Side-chain swaps in a minibinder against a Phenylobacterium histidine phosphatase family protein

Target sequence: MGNQAHRPALILIRHAAPAQDPNVPPPQWPLSDEGRAAARALAAKLKNLAPVAVVSSPEIKALETVRILTEGLGLTVETDPAFAELHRPKWPFSDTATFEARVAHLLENPHLSIEGAEPAGEAAARFSEGLFRHATRPLMVGTHGTILAAYLGLETGRCDADLWKSLRLPEALVLDADRRLIERISV

Starting binder, 94 residues: HLESLSDDSKIDLATAIKWRRAFVLEEILARGARPSRSEAEEFSRASRADLEEFEELLRAGRAEEALELFDAILRRYARLKRRLERRRARARRR

Modelled complex:
Amino acid sequence: MGNQAHRPALILIRHAAPAQDPNVPPPQWPLSDEGRAAARALAAKLKNLAPVAVVSSPEIKALETVRILTEGLGLTVETDPAFAELHRPKWPFSDTATFEARVAHLLENPHLSIEGAEPAGEAAARFSEGLFRHATRPLMVGTHGTILAAYLGLETGRCDADLWKSLRLPEALVLDADRRLIERISV
Amino acid sequence: HLESLSDDSKIDLATAIKWRRAFVLEEILARGARPSRSEAEEFSRASRADLEEFEELLRAGRAEEALELFDAILRRYARLKRRLERRRARARRR
């Protein structure tokens, strides 16, 4: 087998659905029962990818997701805040359309802080630094939708809001060694 | 003219350099040059300090000094890449 750039190098995971609780800070939300079931279904679809290392955002919904996905693989799940969601602590709760418009605006302007949020370009760079610290491949990474869209936009310098809107909860994005998206796996 | 960007897009030069740095790190990893965890953390810490200084020079209007620092940052990336590639080559001979 020759060296092929199309072999999986990164398995990037958008976490499964959390149990939203207004009395708990969002980074501390666990998975819902539906989210756990979806993560198990995704695990079945990922059996042939065989990651040799796994790291996660410290946010509980992401950590729980990858623990389910790697159950039985004998891997220690590490955490690294480099993979935490794009920071937007000052964004108010809003309806879906307003939230989506804010995210699109932020992704389309990766150098700007939109309403106090971390610029998308900074989130992408932070993610890459995490990947550099966790250099073993194939690597599974538990993370979040907005920072994934920001990271995938690094090569072009433009972040893809349409990609962000199309992400499922949960979903695996499989990249090769050249950062090409070779497969999207969802349930 | 440059200040009349039609889409009102504004690219912070410091952010663009952070992206360029991230892209270079990804290229290093794609070629199989794998740092240890402590090497990666030390490199990231030193690189972050350089980027903070770069941002400060830009805010102070010291563009030529900022460009010289940027070149130094790229040379550090190249040295790390060569070191890791040499170490990888030695390990494969075992």

The site spanned target helical residues around 121–132 and 150–154, plus neighboring loops. Binder helix 1 ran from target H111, past target E122 and L154, to target F132, where helix 2 also made contact. All complexes here were computer models, and all binding outcomes are predictions drawn from them. Each variant was compared with the parent sequence, meaning the best design up to that point. Residues belong to the binder unless marked as the target's.

1. With W19->H + L29->V + A30->W + R34->E, the predicted hold on the target was looser. In the parent, helix 1's W19 lay against target P110, G121, L154 and G157, while L29 covered target F132 and A135. Loop residue R34 hydrogen-bonded to the target A135 backbone, and A30 grazed the target. The variant could not be placed reliably. Shrinking the hydrophobic side chains at 19 and 29 was a plausible cause, though neither was tested alone.

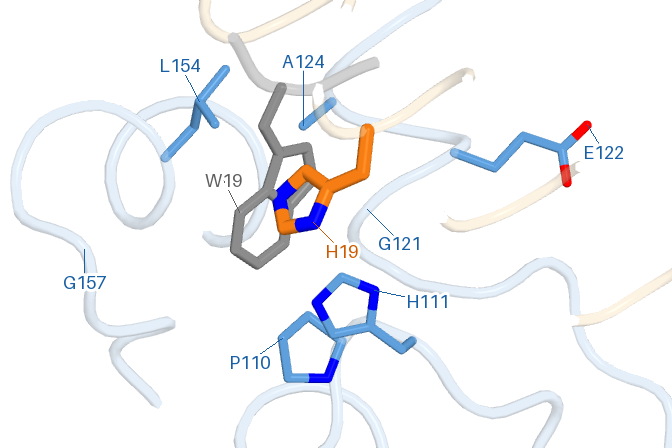
W19->H near target P110, G121 and L154, with the old side chain gray, the new one orange and target residues blue. Each close-up shows one of several predicted models, with close polar atoms joined by dashes; the discussion ignores those that don't recur across predictions.

2. For predicted binding, D12->N + L29->E + P35->S + R37->M was harmful. D12 had touched target H111, L29 and loop residue P35 had covered target F132 and A135, and helix 2's R37 had formed a salt bridge with target E78. No dependable complex emerged. A carboxylate beside a nonpolar patch, or the loss of arginine's charge, might have contributed.

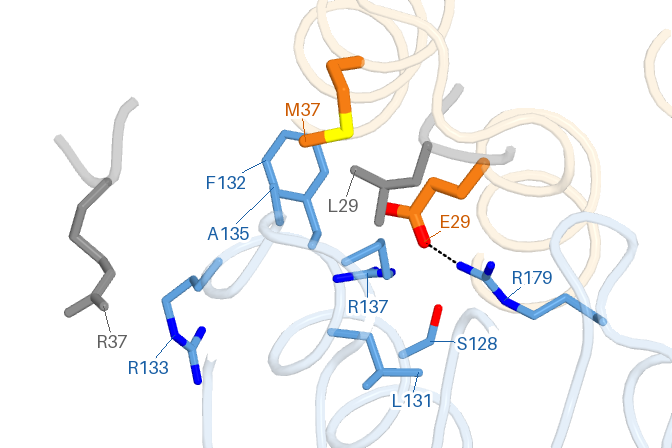
L29->E and R37->M near target F132, R133 and A135.

3. Following I11->R, the modeled complex was about equally stable, so the parent stayed. This helix 1 position only brushed target H111 before, and H111 and L112 afterward. It seemed peripheral enough to tolerate a charge, although R48's salt bridge to target E129 and T15's contact with target G121 dropped out.

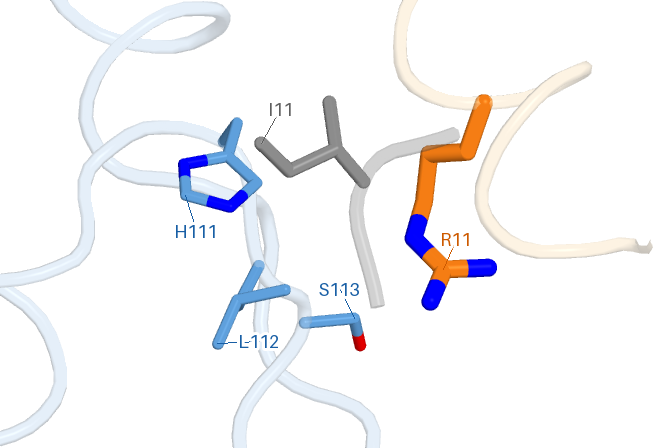
I11->R near target H111, L112 and S113, with the old binder laid onto the new pose.

4. Modeling F43->H appeared to leave binding essentially unaffected, and the swap was not kept. Helix 2's F43 had rested against target F132, whereas histidine made no lasting contact. L84 reached that ring instead, perhaps compensating, while a few interactions elsewhere lapsed.

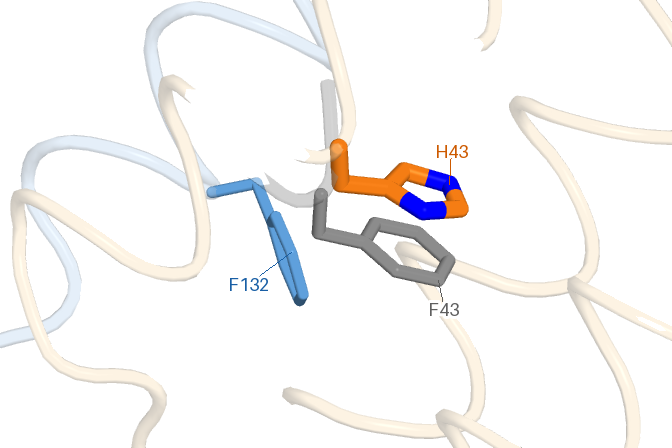
F43->H beside target F132.

5. On this prediction, K18->E + F23->W + E41->Y made binding weaker. K18 had formed a salt bridge with target E122, F23 had leaned on target E155, and E41 on target R133. The new arrangement was too uncertain to read. Facing one glutamate with another at position 18 was a likely liability, though the larger aromatics could also have interfered.

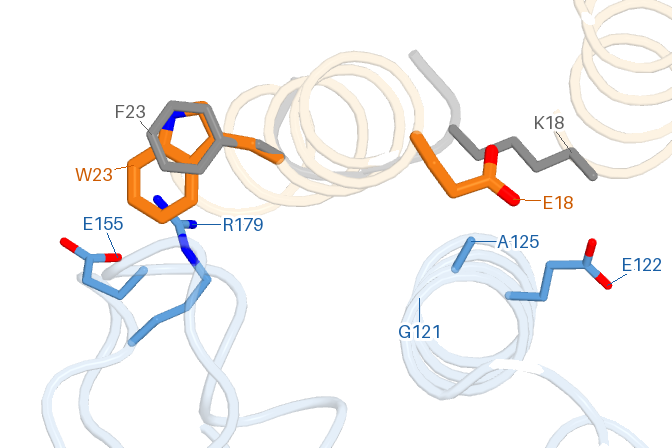
K18->E and F23->W near target E122 and E155.

6. The predicted binding call for K18->Q + L29->M + A30->S + S44->L was a large gain, and this became the parent sequence. On helix 2, S44 had hardly reached the target, but leucine settled against target E129 and F132. M29 kept leucine's contacts with target F132 and A135, S30 remained marginal, and Q18 gave up the salt bridge to target E122. W19 added contact with target G153 and traded its backbone hydrogen bond partner from target G121 to L154. Better burial of target F132 was an attractive explanation, but the four swaps shared the credit.

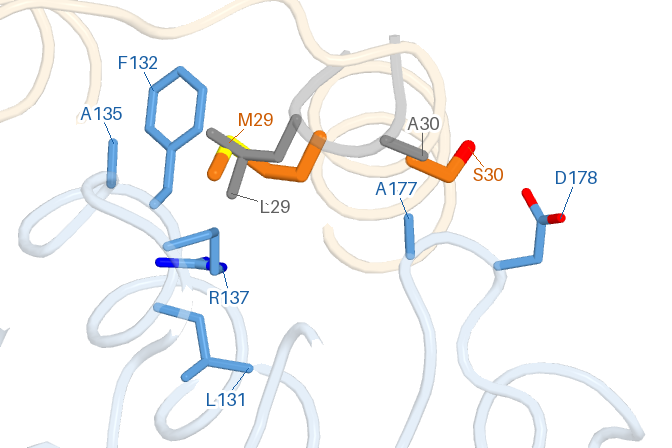
L29->M and A30->S near target F132, A135, A177 and D178.

7. Judged against this parent, F43->D + L44->M had a far looser predicted hold. Both helix 2 residues had contacted target F132, and the variant found no convincing placement. Since histidine had been tolerated at 43, losing phenylalanine seemed an insufficient explanation. Aspartate's charge beside the ring, the loss of leucine's shape, or both could have mattered.

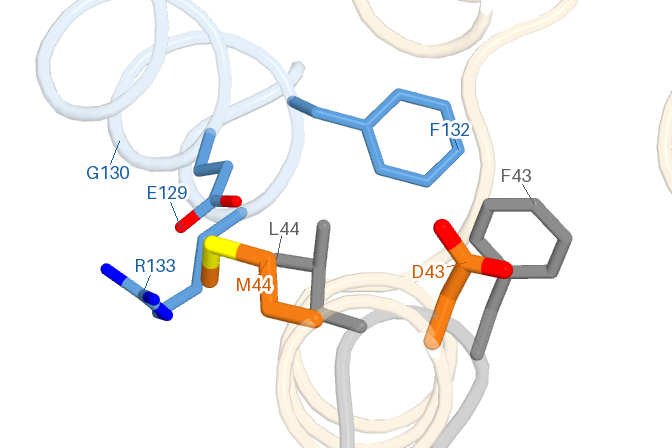
F43->D and L44->M near target E129, F132 and R133, with the variant laid onto the earlier design's pose.

8. For modeled binding, Q18->N + R48->H was beneficial, and both swaps were carried forward. Like glutamine, N18 only skimmed target E122 and A125, now also brushing target G121. On helix 2, H48 replaced a salt bridge to target E129 with a hydrogen bond and close packing. The more compact side chains may have fitted better, but the contacts did not clearly explain the gain.

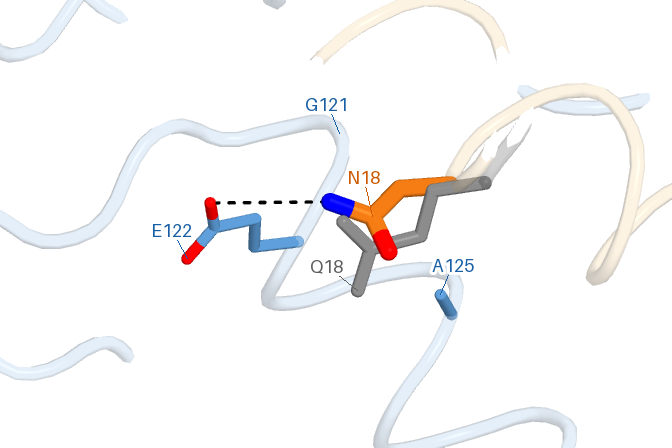
Q18->N near target G121, E122 and A125.

9. Following D12->Q, the predicted complex was more stable, giving a new parent. Aspartate had by now only grazed target H111, whereas glutamine lay against both H111 and L112. Nearby T15 gained hydrogen bonds to target E122 and contact with target G121. The longer, neutral side chain apparently reached the target loop better and helped seat this end of helix 1.

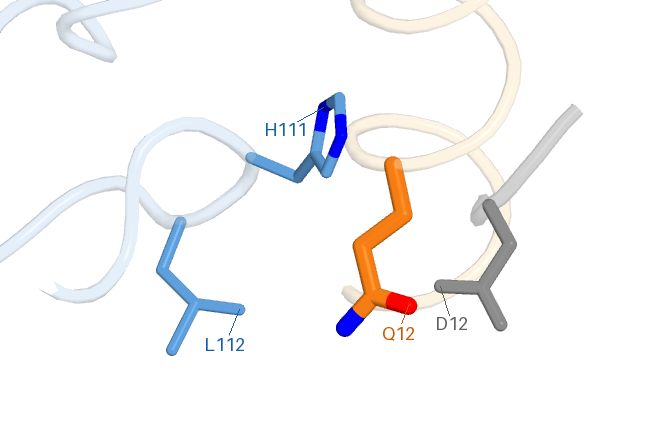
D12->Q beside target H111 and L112.

10. When N18->K + I28->Y + M29->H was modeled, it appeared to impair binding severely. K18 restored a salt bridge to target E122, replacing the hydrogen bond N18 made in this parent, but T15's hydrogen bonds to that glutamate vanished. Y28 lost isoleucine's faint touch on target F132, and H29 contacted target L131 and F132 instead of F132 and A135. Disturbed hydrogen bonding or a more polar residue at 29 may have outweighed the charge pair.

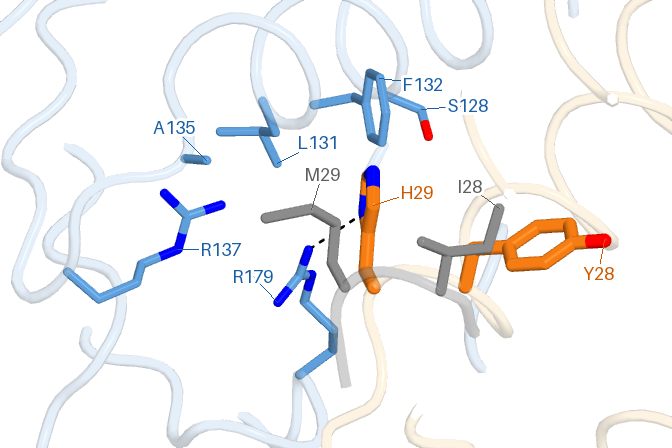
I28->Y and M29->H near target L131, F132 and A135.

11. By this prediction, Q12->V + N18->I + R37->A + L44->I made binding much weaker. The swaps removed the polar groups with which N18 bonded to target E122 and R37 to target E78, R133 and H134. They also shortened the residue facing target H111 and L112 and reshaped the one against target F132. With no trustworthy model of the complex, the damage could not be apportioned.

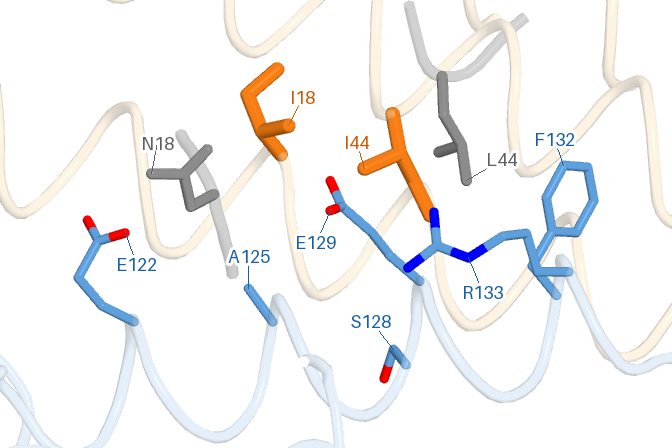
N18->I and L44->I near target E122, E129 and F132, with the variant laid onto the earlier design's pose.

12. The computed call for E41->Q + L44->Q was a large loss. On helix 2, E41 had touched target R133, and L44 had nestled among target E129, F132 and R133. The variant's position was unresolved. Probable costs included putting a polar amide against the aromatic ring and removing a negative charge near the target arginine.

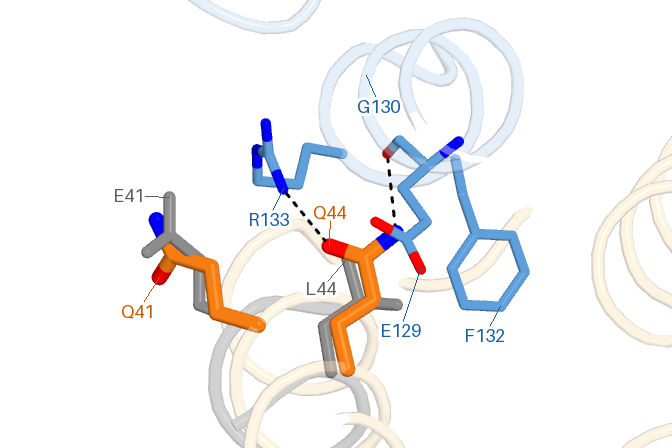
E41->Q and L44->Q near target E129, F132 and R133.

13. With T15->S + F23->Q + A91->R, the predicted hold was firmer, and this became the parent. S15 retained hydrogen bonding to target E122, added a hydrogen bond to target H111 and reached target P119. Q23 exchanged phenylalanine's contact with target E155 for a hydrogen bond to the target L154 backbone. Position 91, on helix 3, made no steady contact either way. I11, A16 and W19 gained contacts while some others lapsed, suggesting that the smaller serine and new amide let helix 1 settle differently.

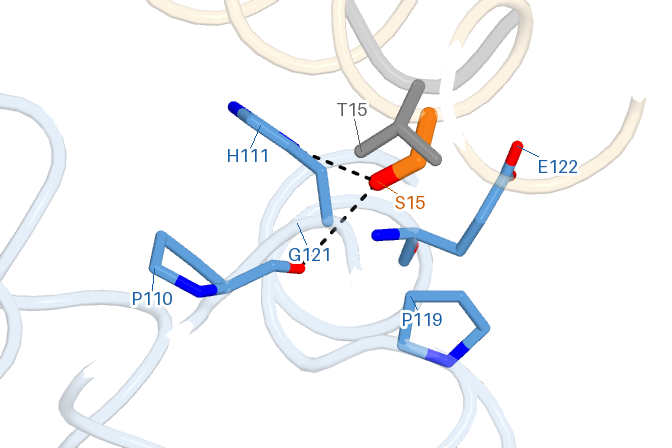
T15->S near target H111, P119 and E122.

14. For predicted binding, E26->A + G32->R + R37->G + A40->L was very harmful. Helix 1's E26 had hydrogen-bonded to target S128 and Y151 and paired with target R179; alanine kept only packing and a backbone hydrogen bond with R179. G37 lost the contacts R37 now made with target F132, L40 still touched that ring, and loop residue R32 found no partner. Dismantling the glutamate's network was a likely contributor, though not isolated.

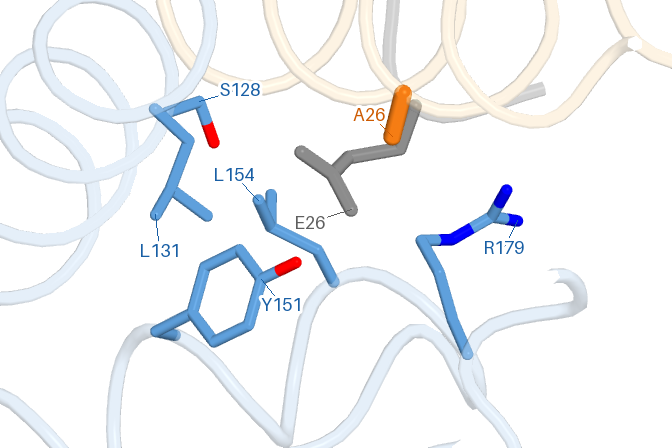
E26->A near target S128, Y151 and R179.

15. Following R31->E + R37->A + L44->K, the modeled complex was far less stable. R31 had skimmed target D178, while E31 gained a backbone hydrogen bond to target A177. However, A37 lost arginine's hydrogen bond to the target F132 backbone, and S15 lost some of its hydrogen bonds farther away. K44 still touched target F132, but a charged side chain presumably suited it less than leucine.

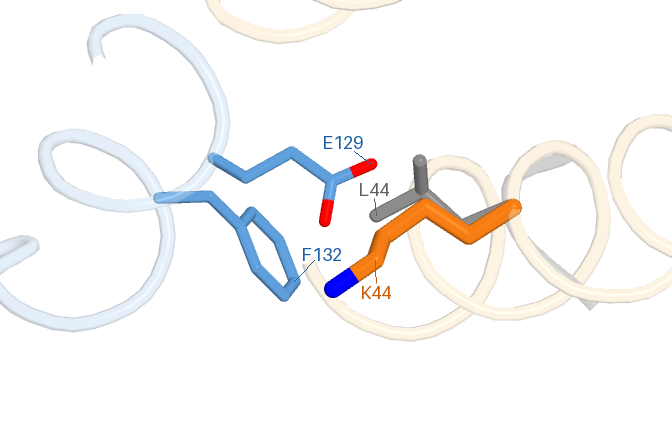
L44->K beside target E129 and F132.

16. In the model, R20->G appeared to leave binding about the same, and the parent was retained. Neither residue at this helix 1 position engaged the target consistently, which probably explained the tolerance, despite glycine's tendency to destabilize helices.

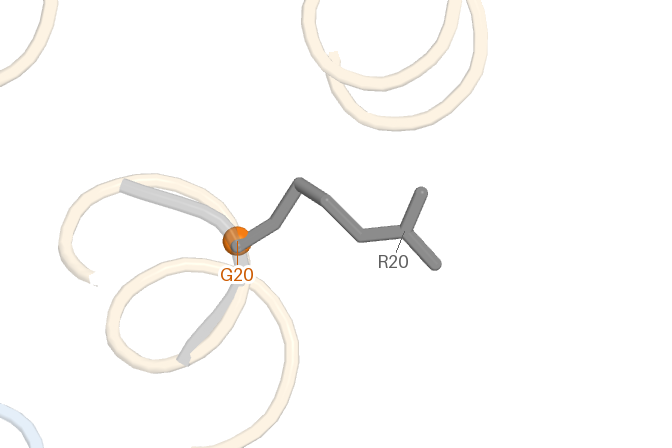
R20->G, with no target residue close enough to be drawn.

17. On this prediction, A40->G made binding no different to speak of, so it was not adopted. Removing the methyl group on helix 2 reduced contact with target F132 to a graze, while M29 picked up target L131. Alanine's contribution appeared small or easily replaced.

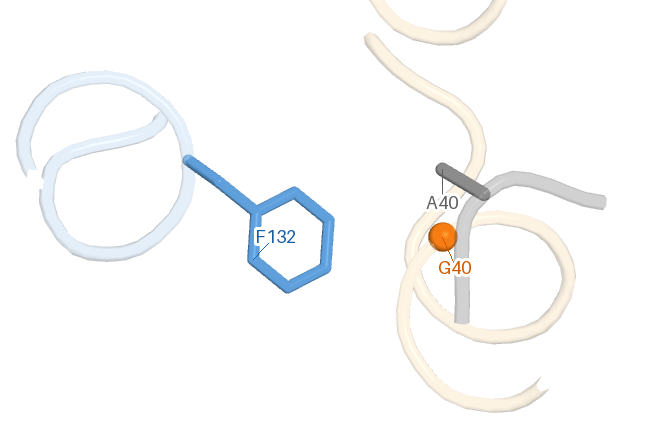
A40->G beside target F132.

The best design overall was variant 13, with a confidently modeled interface and far better predicted binding than the start. Its net swaps were D12->Q + T15->S + K18->N + F23->Q + L29->M + A30->S + S44->L + R48->H + A91->R.

Final binder: HLESLSDDSKIQLASAINWRRAQVLEEIMSRGARPSRSEAEEFLRASHADLEEFEELLRAGRAEEALELFDAILRRYARLKRRLERRRARRRRR

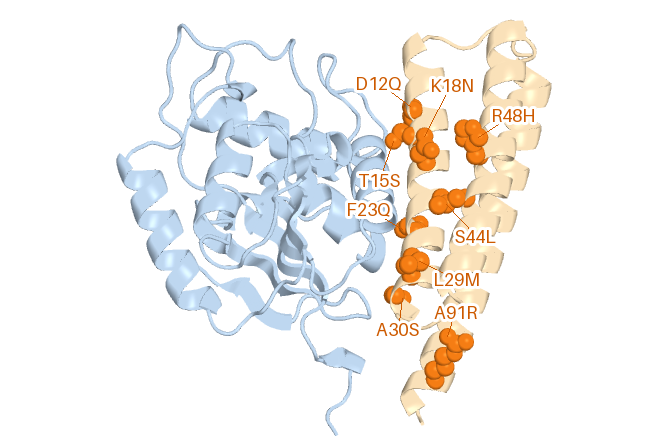
The final complex, with the target pale blue, the binder pale orange and side chains that differ from the start as orange spheres.

The predictions favored neutral polar residues along helix 1: glutamine at 12 against target H111 and L112, serine at 15 and asparagine at 18 bonding to target E122, and glutamine at 23 reaching the target L154 backbone. W19 supplied a broad aromatic surface across target G121, A124 and L154. E26 met target S128, Y151 and R179, and R21 paired with target E129. Around target F132, the models favored nonpolar cover from L25, M29 and L44, with R37 bonding to its backbone. H48 was absent from the final contacts, leaving its role uncertain.

Individual swaps at 11, 20, 40 and 43 changed little. The predictions argued against acidic residues at 18, 29 or 43, shrinking W19 or E26, and replacing R37 or L44. Those warnings all came from combined swaps, and only glutamine at 12 showed a predicted benefit on its own.